A binder for this site on a type II toxin-antitoxin RelE/ParE family toxin from Alphaproteobacteria had to cover a chemically mixed surface. Hydrophobic side chains from helices and a strand lay among acidic and basic ones, so nonpolar surface had to be buried without stranding the neighbouring charges. All structures and binding outcomes described here were computed rather than measured.

Target sequence: MTFRIVFRASARRDIEVLAGHSEIRWGKRQTRQYLDELESNIQQLVDNPLRYPEFEPRPNLRRMNCGRHAVFYAVEEGRIEIVRVLHVASDLNQLI

Starting 94-residue minibinder: MIEEIAKKLKEKYPNARGTLEAFKLEDGEILVLFVLEYPDGRERYYYGIFKNGKFSRVTERSSLFKAVADFIELLSGRKQITKVFAEDILELLR

Here is the predicted structure of the unmutated complex.
Amino acid sequence: MTFRIVFRASARRDIEVLAGHSEIRWGKRQTRQYLDELESNIQQLVDNPLRYPEFEPRPNLRRMNCGRHAVFYAVEEGRIEIVRVLHVASDLNQLI
Amino acid sequence: MIEEIAKKLKEKYPNARGTLEAFKLEDGEILVLFVLEYPDGRERYYYGIFKNGKFSRVTERSSLFKAVADFIELLSGRKQITKVFAEDILELLR
């Protein structure tokens, strides 16, 4: 079965925020490299969508750690929806 | 402002729906990042500059991450006076 990655508006905003913070702290080159790494890990979800554990407070979501961020996603019929991309030090119970 | 941008997008992409975000800058430019969904389920990611009622340039990327990287570079060093979000505004304008 082939899955398509789609991004919820909240996840798109999360990615913009993290990219902005990264550009200020480490500059443009490091930010592109980090975004490429995030993209690569997210795209690999299509090969095994259920690889990462369910997020216990919201069991319909799964959590993949990638670098300094946790990617929260849901697996639906033919789709992987990226719901949030949050810094691992965040208070995830309040943000999700 | 957002309604005007959405109307121009509807004129250019009549069969798509999607979302947009806009950052109004001190010099009157509005940097827009938008996502269009097509009937076959594909998403396409765009960014552009909106000024004086029209887009002066629109760039398409097949990857959200590349569009965001470019968009952040365009914002870099620029003073923002307003950040406006419009979820699904293109659906509302049909």
């Amino acid at each position: 079965m082939t899955f398509r990655i789609v991004f919820r508006a909240s996840a798109r905003r999360d990615i913009e925020v993290l990219a902005g913070h990264s550009e200020i702290r480490w500059g443009k080159r490091q930010t592109r490299q980090y975004l490429d790494e995030l993209e690569s890990n997210i795209q690999q979800l299509v090969d095994n969508p259920l690889r990462y554990p369910e997020f216990e407070p919201r069991p319909n979501l799964r959590r993949m750690n990638c670098g300094r961020h946790a990617v929260f996603y849901a697996v639906e019929e033919g789709r992987i929806e990226i719901v949030r991309v949050l810094h691992v030090a965040s208070d995830l119970n309040q943000l999700i | 402002m957002i309604e005007e941008i959405a109307k121009k997008l509807k004129e250019k992409y009549p069969n798509a729906r999607g979302t947009l975000e806009a950052f109004k800058l001190e010099d009157g430019e509005i940097l827009v990042l938008f996502v269009l969904e097509y009937p076959d389920g594909r998403e396409r990611y765009y960014y552009g500059i909106f000024k004086n009622g029209k887009f002066s340039r629109v760039t398409e990327r097949s990857s959200l991450f590349k569009a965001v990287a470019d968009f952040i570079e365009l914002l870099s060093g620029r003073k923002q006076i307003t950040k406006v979000f419009a979820e699904d505004i293109l659906e509302l304008l049909r």

In the starting model, the binder's second helix ran along the target, with L64, F65, V68, A69 and I72 providing nonpolar contacts and K66, D70 and E73 forming salt bridges. The binder's sheet faced target V6, R12 and E16. Each variant was made from the best design so far, the incumbent, and compared with it. All substitutions refer to the binder.

## Variant 1: R42→I

R42→I left the modelled interaction essentially unchanged. Both arginine and isoleucine at this third-strand position only grazed target R4, suggesting that the charge mattered little. Binder E43 lost its contact with target V6, and the starting design remained the incumbent.

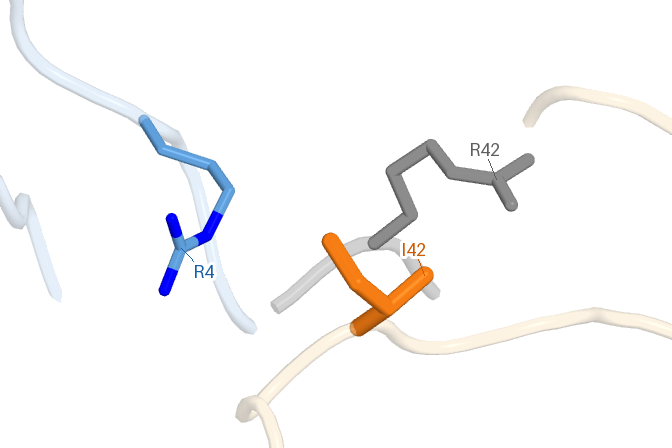
R42→I beside target R4, with the old side chain in gray, the new one in orange and target residues in blue. Dashes in these pictures mark polar contacts in a single prediction; the discussion ignores those that don't recur across predictions.

## Variant 2: T19→N

For T19→N, neither a gain nor a loss was predicted. Threonine in the first strand had hydrogen-bonded to target R12, whereas asparagine made only marginal contact. That bond appeared dispensable in this background, and the substitution was not kept.

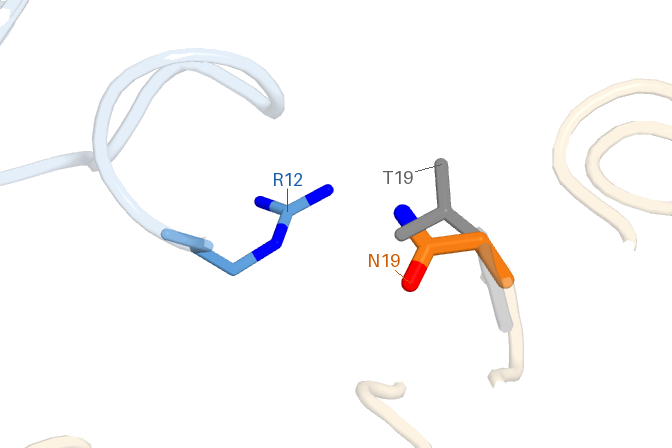
T19→N with target R12.

## Variant 3: S76→Y

S76→Y made no appreciable predicted difference. Serine in the second helix had hydrogen-bonded to target E23; tyrosine instead lay against target G20, E23 and I24, while binder E73 gained a salt bridge to target K28. The added packing may only have offset the lost bond. The incumbent stood.

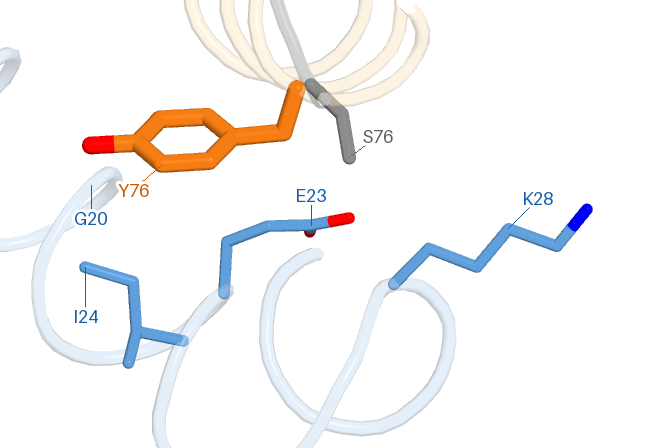
S76→Y with target G20, E23, I24 and K28.

## Variant 4: S63→D/F65→V

S63→D/F65→V produced a large predicted loss and was discarded. F65, in the second helix, had nestled among target F7, I15, L35, L38, E39 and I42, of which the smaller valine reached only L35 and E39. In the preceding loop, aspartate replaced serine's hydrogen bond to target E39 with a close approach of like charges. An underfilled pocket and repulsion were both plausible causes and could not be separated.

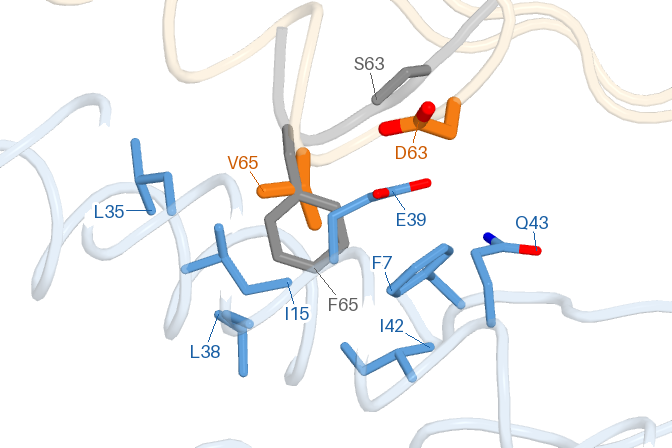
S63→D/F65→V with target F7, I15, L35, L38, E39, I42 and Q43.

## Variant 5: L64→K/E73→A

The modelled interaction became much weaker with L64→K/E73→A, which was rejected. No reliable binding pose emerged, so only the former contacts of these second-helix residues offered clues. L64 had rested on target F7 and R12, where lysine would bring a positive charge beside a ring and an arginine. Alanine could not reproduce the salt bridge from E73 to target R32 or its packing on target K28. Either change could have been responsible.

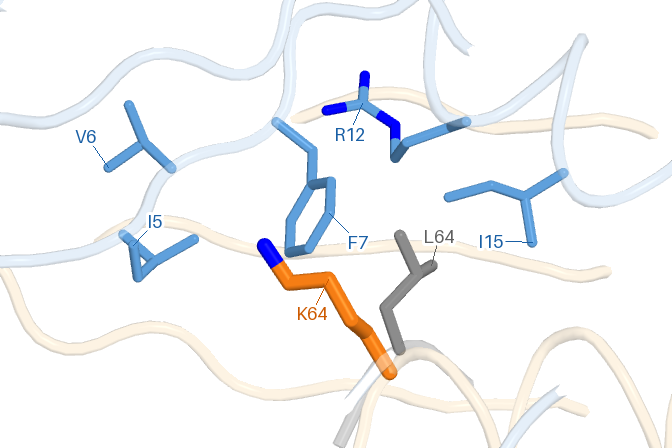
L64→K, with the variant laid onto the earlier design's pose, beside target I5, V6, F7, R12 and I15.

## Variant 6: S76→N

With S76→N, the modelled interaction was about as strong as before. Asparagine preserved the hydrogen bond to target E23 and also packed against it, and binder E73 again paired with target K28. The position seemed tolerant of both polar and aromatic side chains, and serine was retained.

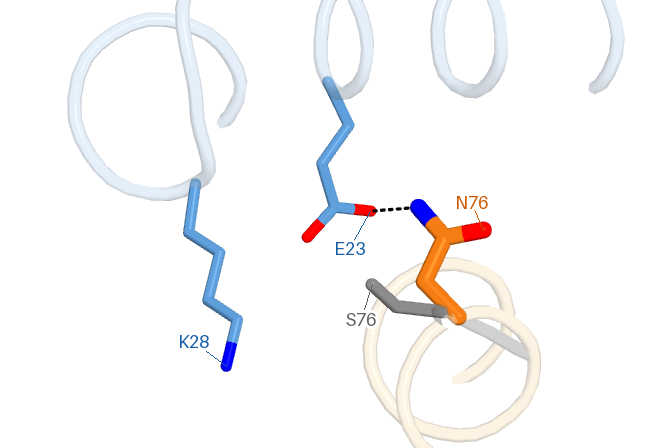
S76→N with target E23 and K28.

## Variant 7: E43→Y/I72→N

E43→Y/I72→N was neutral in the prediction and was not adopted. Tyrosine in the third strand touched target V6, as glutamate had. In the second helix, I72 had covered target A19, G20 and E23; asparagine stayed against A19 and hydrogen-bonded to its backbone and to E23. Polar bonds may have compensated for reduced packing, although opposing effects of the two substitutions could not be excluded.

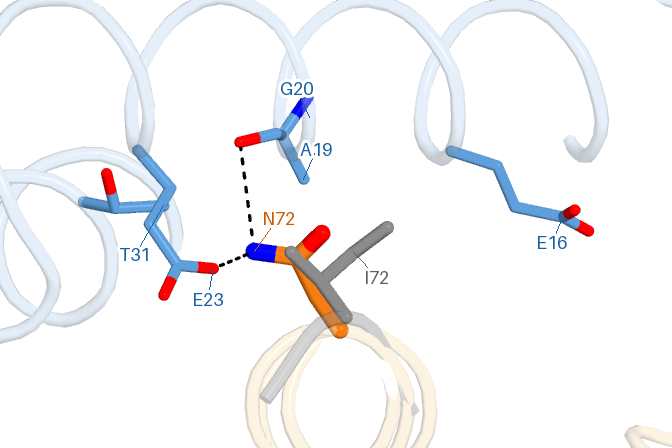
I72→N with target E16, A19, G20, E23 and T31.

## Variant 8: R42→L

No meaningful change was predicted for R42→L. Leucine, like arginine and isoleucine, scarcely reached target R4, supporting the view that this side chain lay outside the working interface. The starting design stayed in place.

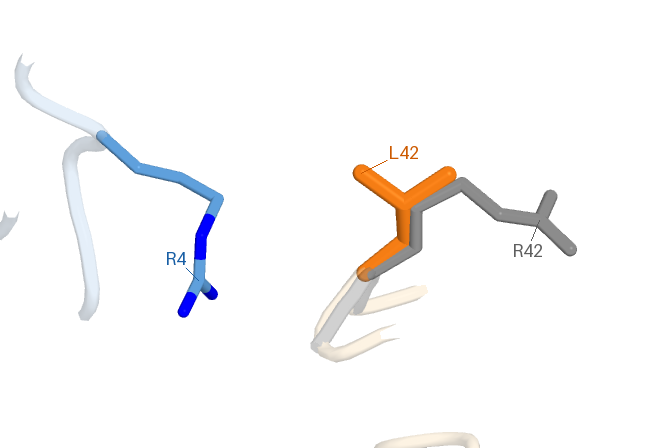
R42→L with target R4.

## Variant 9: E43→Q

E43→Q gave a predicted gain and became the incumbent. Glutamine kept the contact with target V6 and added a hydrogen bond to the backbone of target F7. Binder D40 also formed a backbone hydrogen bond to target R4, although binder V68 lost contact with target E16. An amide can donate a hydrogen bond where a carboxylate cannot, which may have helped secure the binder against the target's strand.

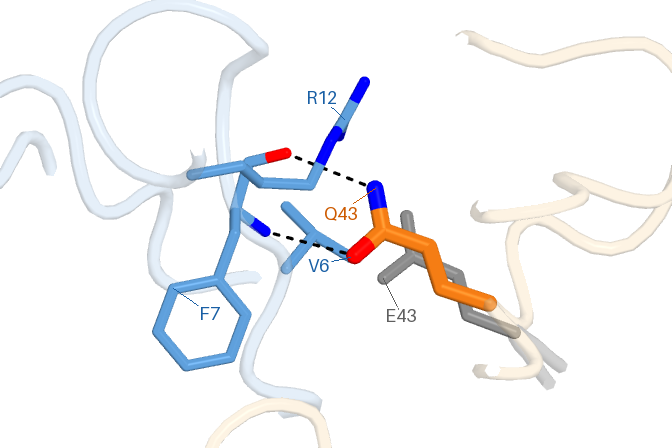
E43→Q with target V6, F7 and R12.

## Variant 10: Q43→E/F65→Y

A large predicted loss followed Q43→E/F65→Y, and the incumbent was kept. The restored glutamate lost the packing on target V6 and the bond to the target F7 backbone, and binder D40 released target R4. Tyrosine still met target F7, L38, E39 and I42, but no longer I15 or L35. Its hydroxyl may have fitted poorly in the largely nonpolar pocket, though the simultaneous reversion obscured its share of the loss.

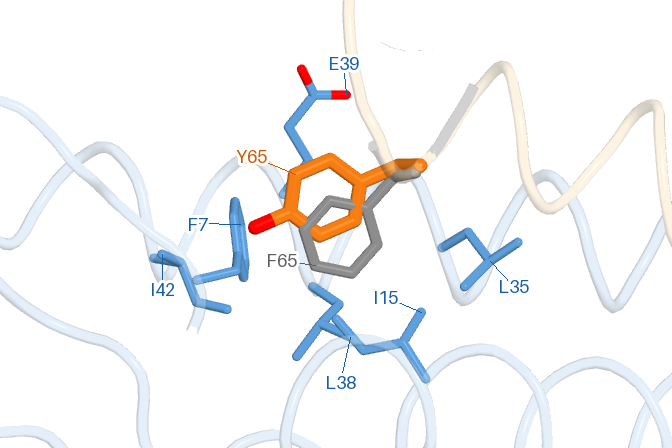
F65→Y with target F7, I15, L35, L38, E39 and I42.

## Variant 11: V68→I/A69→W

V68→I/A69→W weakened the modelled interaction and was set aside. Both second-helix residues gained reach: isoleucine added target E16 to valine's contact with I15, and tryptophan added target K28 and T31 to alanine's contact with R32. However, binder D70 lost its salt bridge to target R32, and binder I72 and E73 lost packing on target G20 and K28, respectively. The combined bulk may have disturbed the seating of the helix.

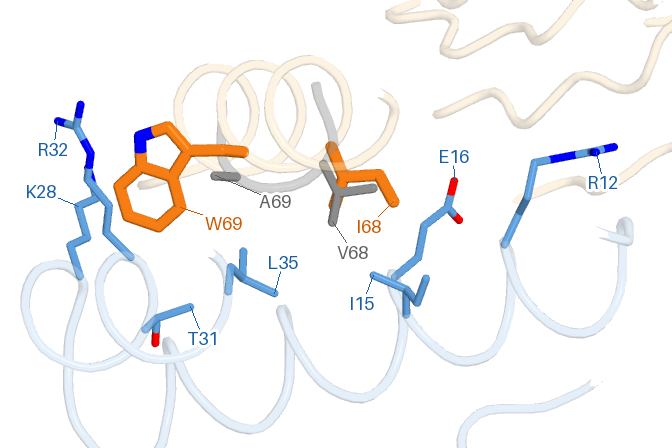
V68→I/A69→W with target R12, I15, E16, K28, T31, R32 and L35.

## Variant 12: L64→M/F85→W

L64→M/F85→W led to a predicted loss and was not carried forward. Methionine retained leucine's contacts with target F7 and R12 and extended to I15. At loop position 85, tryptophan lay on target R13, as phenylalanine had. These contacts did not explain the loss, and neither substitution was tested alone.

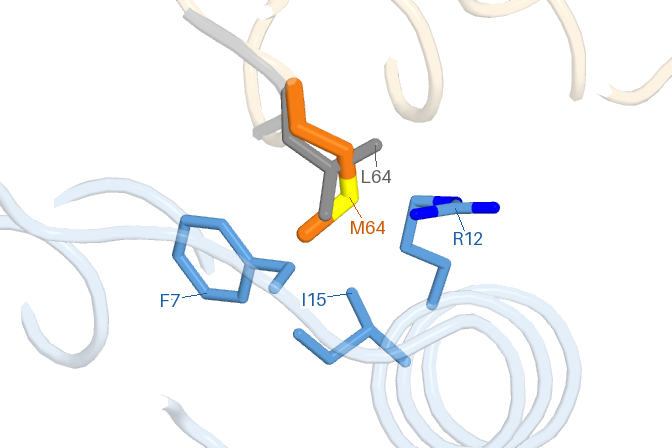
L64→M with target F7, R12 and I15.

## Variant 13: E21→D

The modelled interaction grew stronger with E21→D, which joined Q43 in a new incumbent. This first-strand carboxylate remained against the like-charged target E16, but the shorter aspartate also formed a salt bridge with target R12. Elsewhere, binder T19 and L33 gained packing on target A9 and R12, respectively, and binder E37 paired with target R79. The benefit may therefore have come from a better fit across the sheet as well as from the new ion pair.

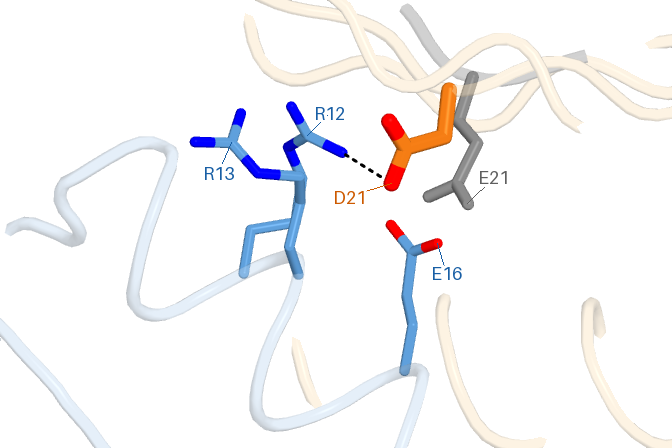
E21→D with target R12, R13 and E16.

## Variant 14: L20→I/F65→R

For L20→I/F65→R, the predicted loss was large, and the incumbent stood. The variant could not be placed on the target with confidence. L20, in the first strand, had only brushed target R12, whereas F65 had filled the hydrophobic pocket. The cost of burying a charged arginine there was the likelier explanation, although it was not isolated.

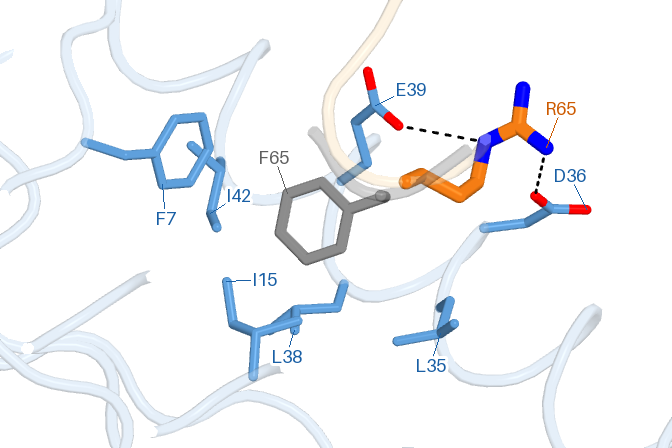
F65→R with target F7, I15, L35, D36, L38, E39 and I42.

## Variant 15: Y45→D

Y45→D made the modelled interaction weaker and was rejected. Tyrosine in the third strand had packed against target F7, while aspartate held no persistent target contact. Binder K66 gained a salt bridge to target D36, but the salt bridges of binder D21 and E37 disappeared, as did the contact of binder L33 with target R12. The ring probably both covered F7 and helped position the sheet.

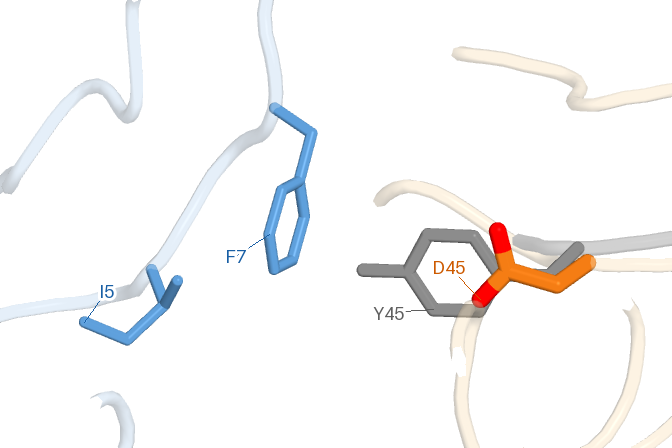
Y45→D with target I5 and F7.

## Variant 16: Q43→E

On its own, Q43→E caused a predicted loss, so glutamine was retained. Glutamate still touched target V6 but gave up both the packing and the backbone hydrogen bond at target F7. It formed a salt bridge with target R12 as binder D21 lost its own, and binder E87 paired with target R13. The new ion pairs apparently did not compensate, reinforcing the case for an amide here.

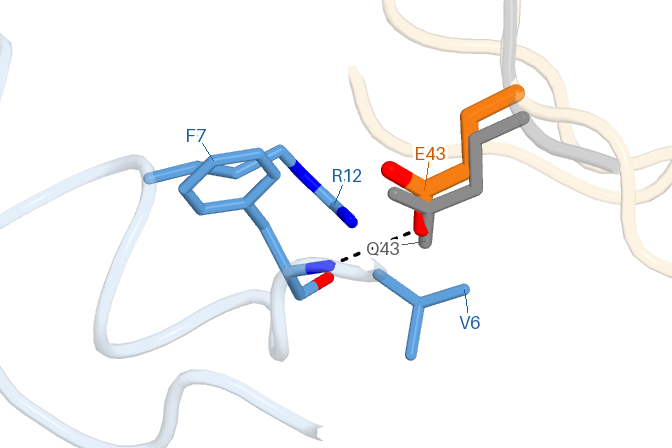
Q43→E with target V6, F7 and R12.

## Variant 17: V68→A

A weaker modelled interaction resulted from V68→A, and valine was kept. In this incumbent, valine had packed on target I15 and E16, whereas alanine hardly reached I15. Binder L64 picked up contact with target I15, but the salt bridges of binder D21 and E37 were again lost. Trimming the side chain probably left a gap beneath the helix.

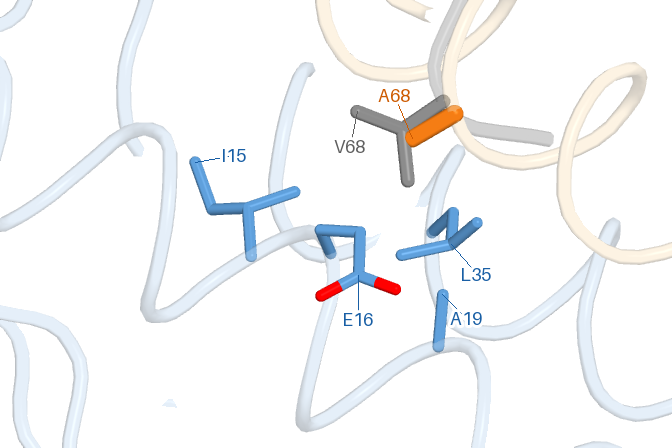
V68→A with target I15, E16, A19 and L35.

## Variant 18: T19→N/S76→F

T19→N/S76→F yielded a predicted gain and replaced the incumbent. Asparagine here preserved threonine's packing on target A9 and hydrogen bond to target R12. Phenylalanine exchanged serine's hydrogen bond to target E23 for packing across target G20, E23 and I24. The salt bridge between binder D21 and target R12 was lost, so it was evidently not essential.

The added nonpolar contact might explain the gain, yet tyrosine had reached the same residues without benefit in the starting background, where T19→N had also been neutral. Neither substitution could be credited alone.

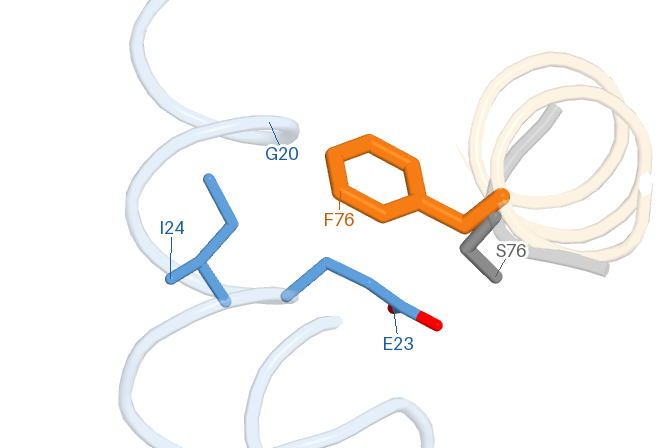
S76→F with target G20, E23 and I24.

## The resulting design

Variant 18 was the best design overall, carrying T19→N/E21→D/E43→Q/S76→F. Its predicted gain over the start was large, and its interface was modelled with confidence.

Final sequence: MIEEIAKKLKEKYPNARGNLDAFKLEDGEILVLFVLEYPDGRQRYYYGIFKNGKFSRVTERSSLFKAVADFIELLFGRKQITKVFAEDILELLR

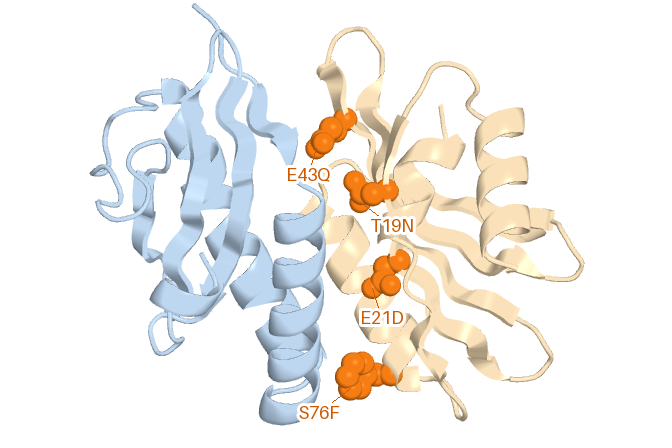
The whole final complex, with the target in pale blue, the binder in pale orange and side chains that differ from the start as orange spheres.

The predictions favored a hydrophobic centre on the binder's second helix, with F65 in the pocket formed by target F7, I15, L35, L38 and I42. Every variant replacing it suffered a large predicted loss, though each carried a second substitution. Around it, they favored valine over alanine at binder position 68, against target I15, and tyrosine over aspartate at 45, against target F7. Paired variants also argued, less directly, for keeping binder L64 and a small residue at 69.

Along the sheet, the predictions favored a hydrogen-bond-donating glutamine at binder position 43, facing the target F7 backbone, and a short aspartate at 21, near target R12 and E16. The best model also kept binder S63 and K66 opposite target E39, and binder D70 and E73 opposite target R32. Binder F76 over target G20 and I24 was favored in combination with N19, while position 42 appeared indifferent. The changes to avoid, as modelled, were shrinking the central nonpolar side chains, placing charge or a hydroxyl in the hydrophobic pocket, crowding the helix, and trading the glutamine's backbone bond for a salt bridge.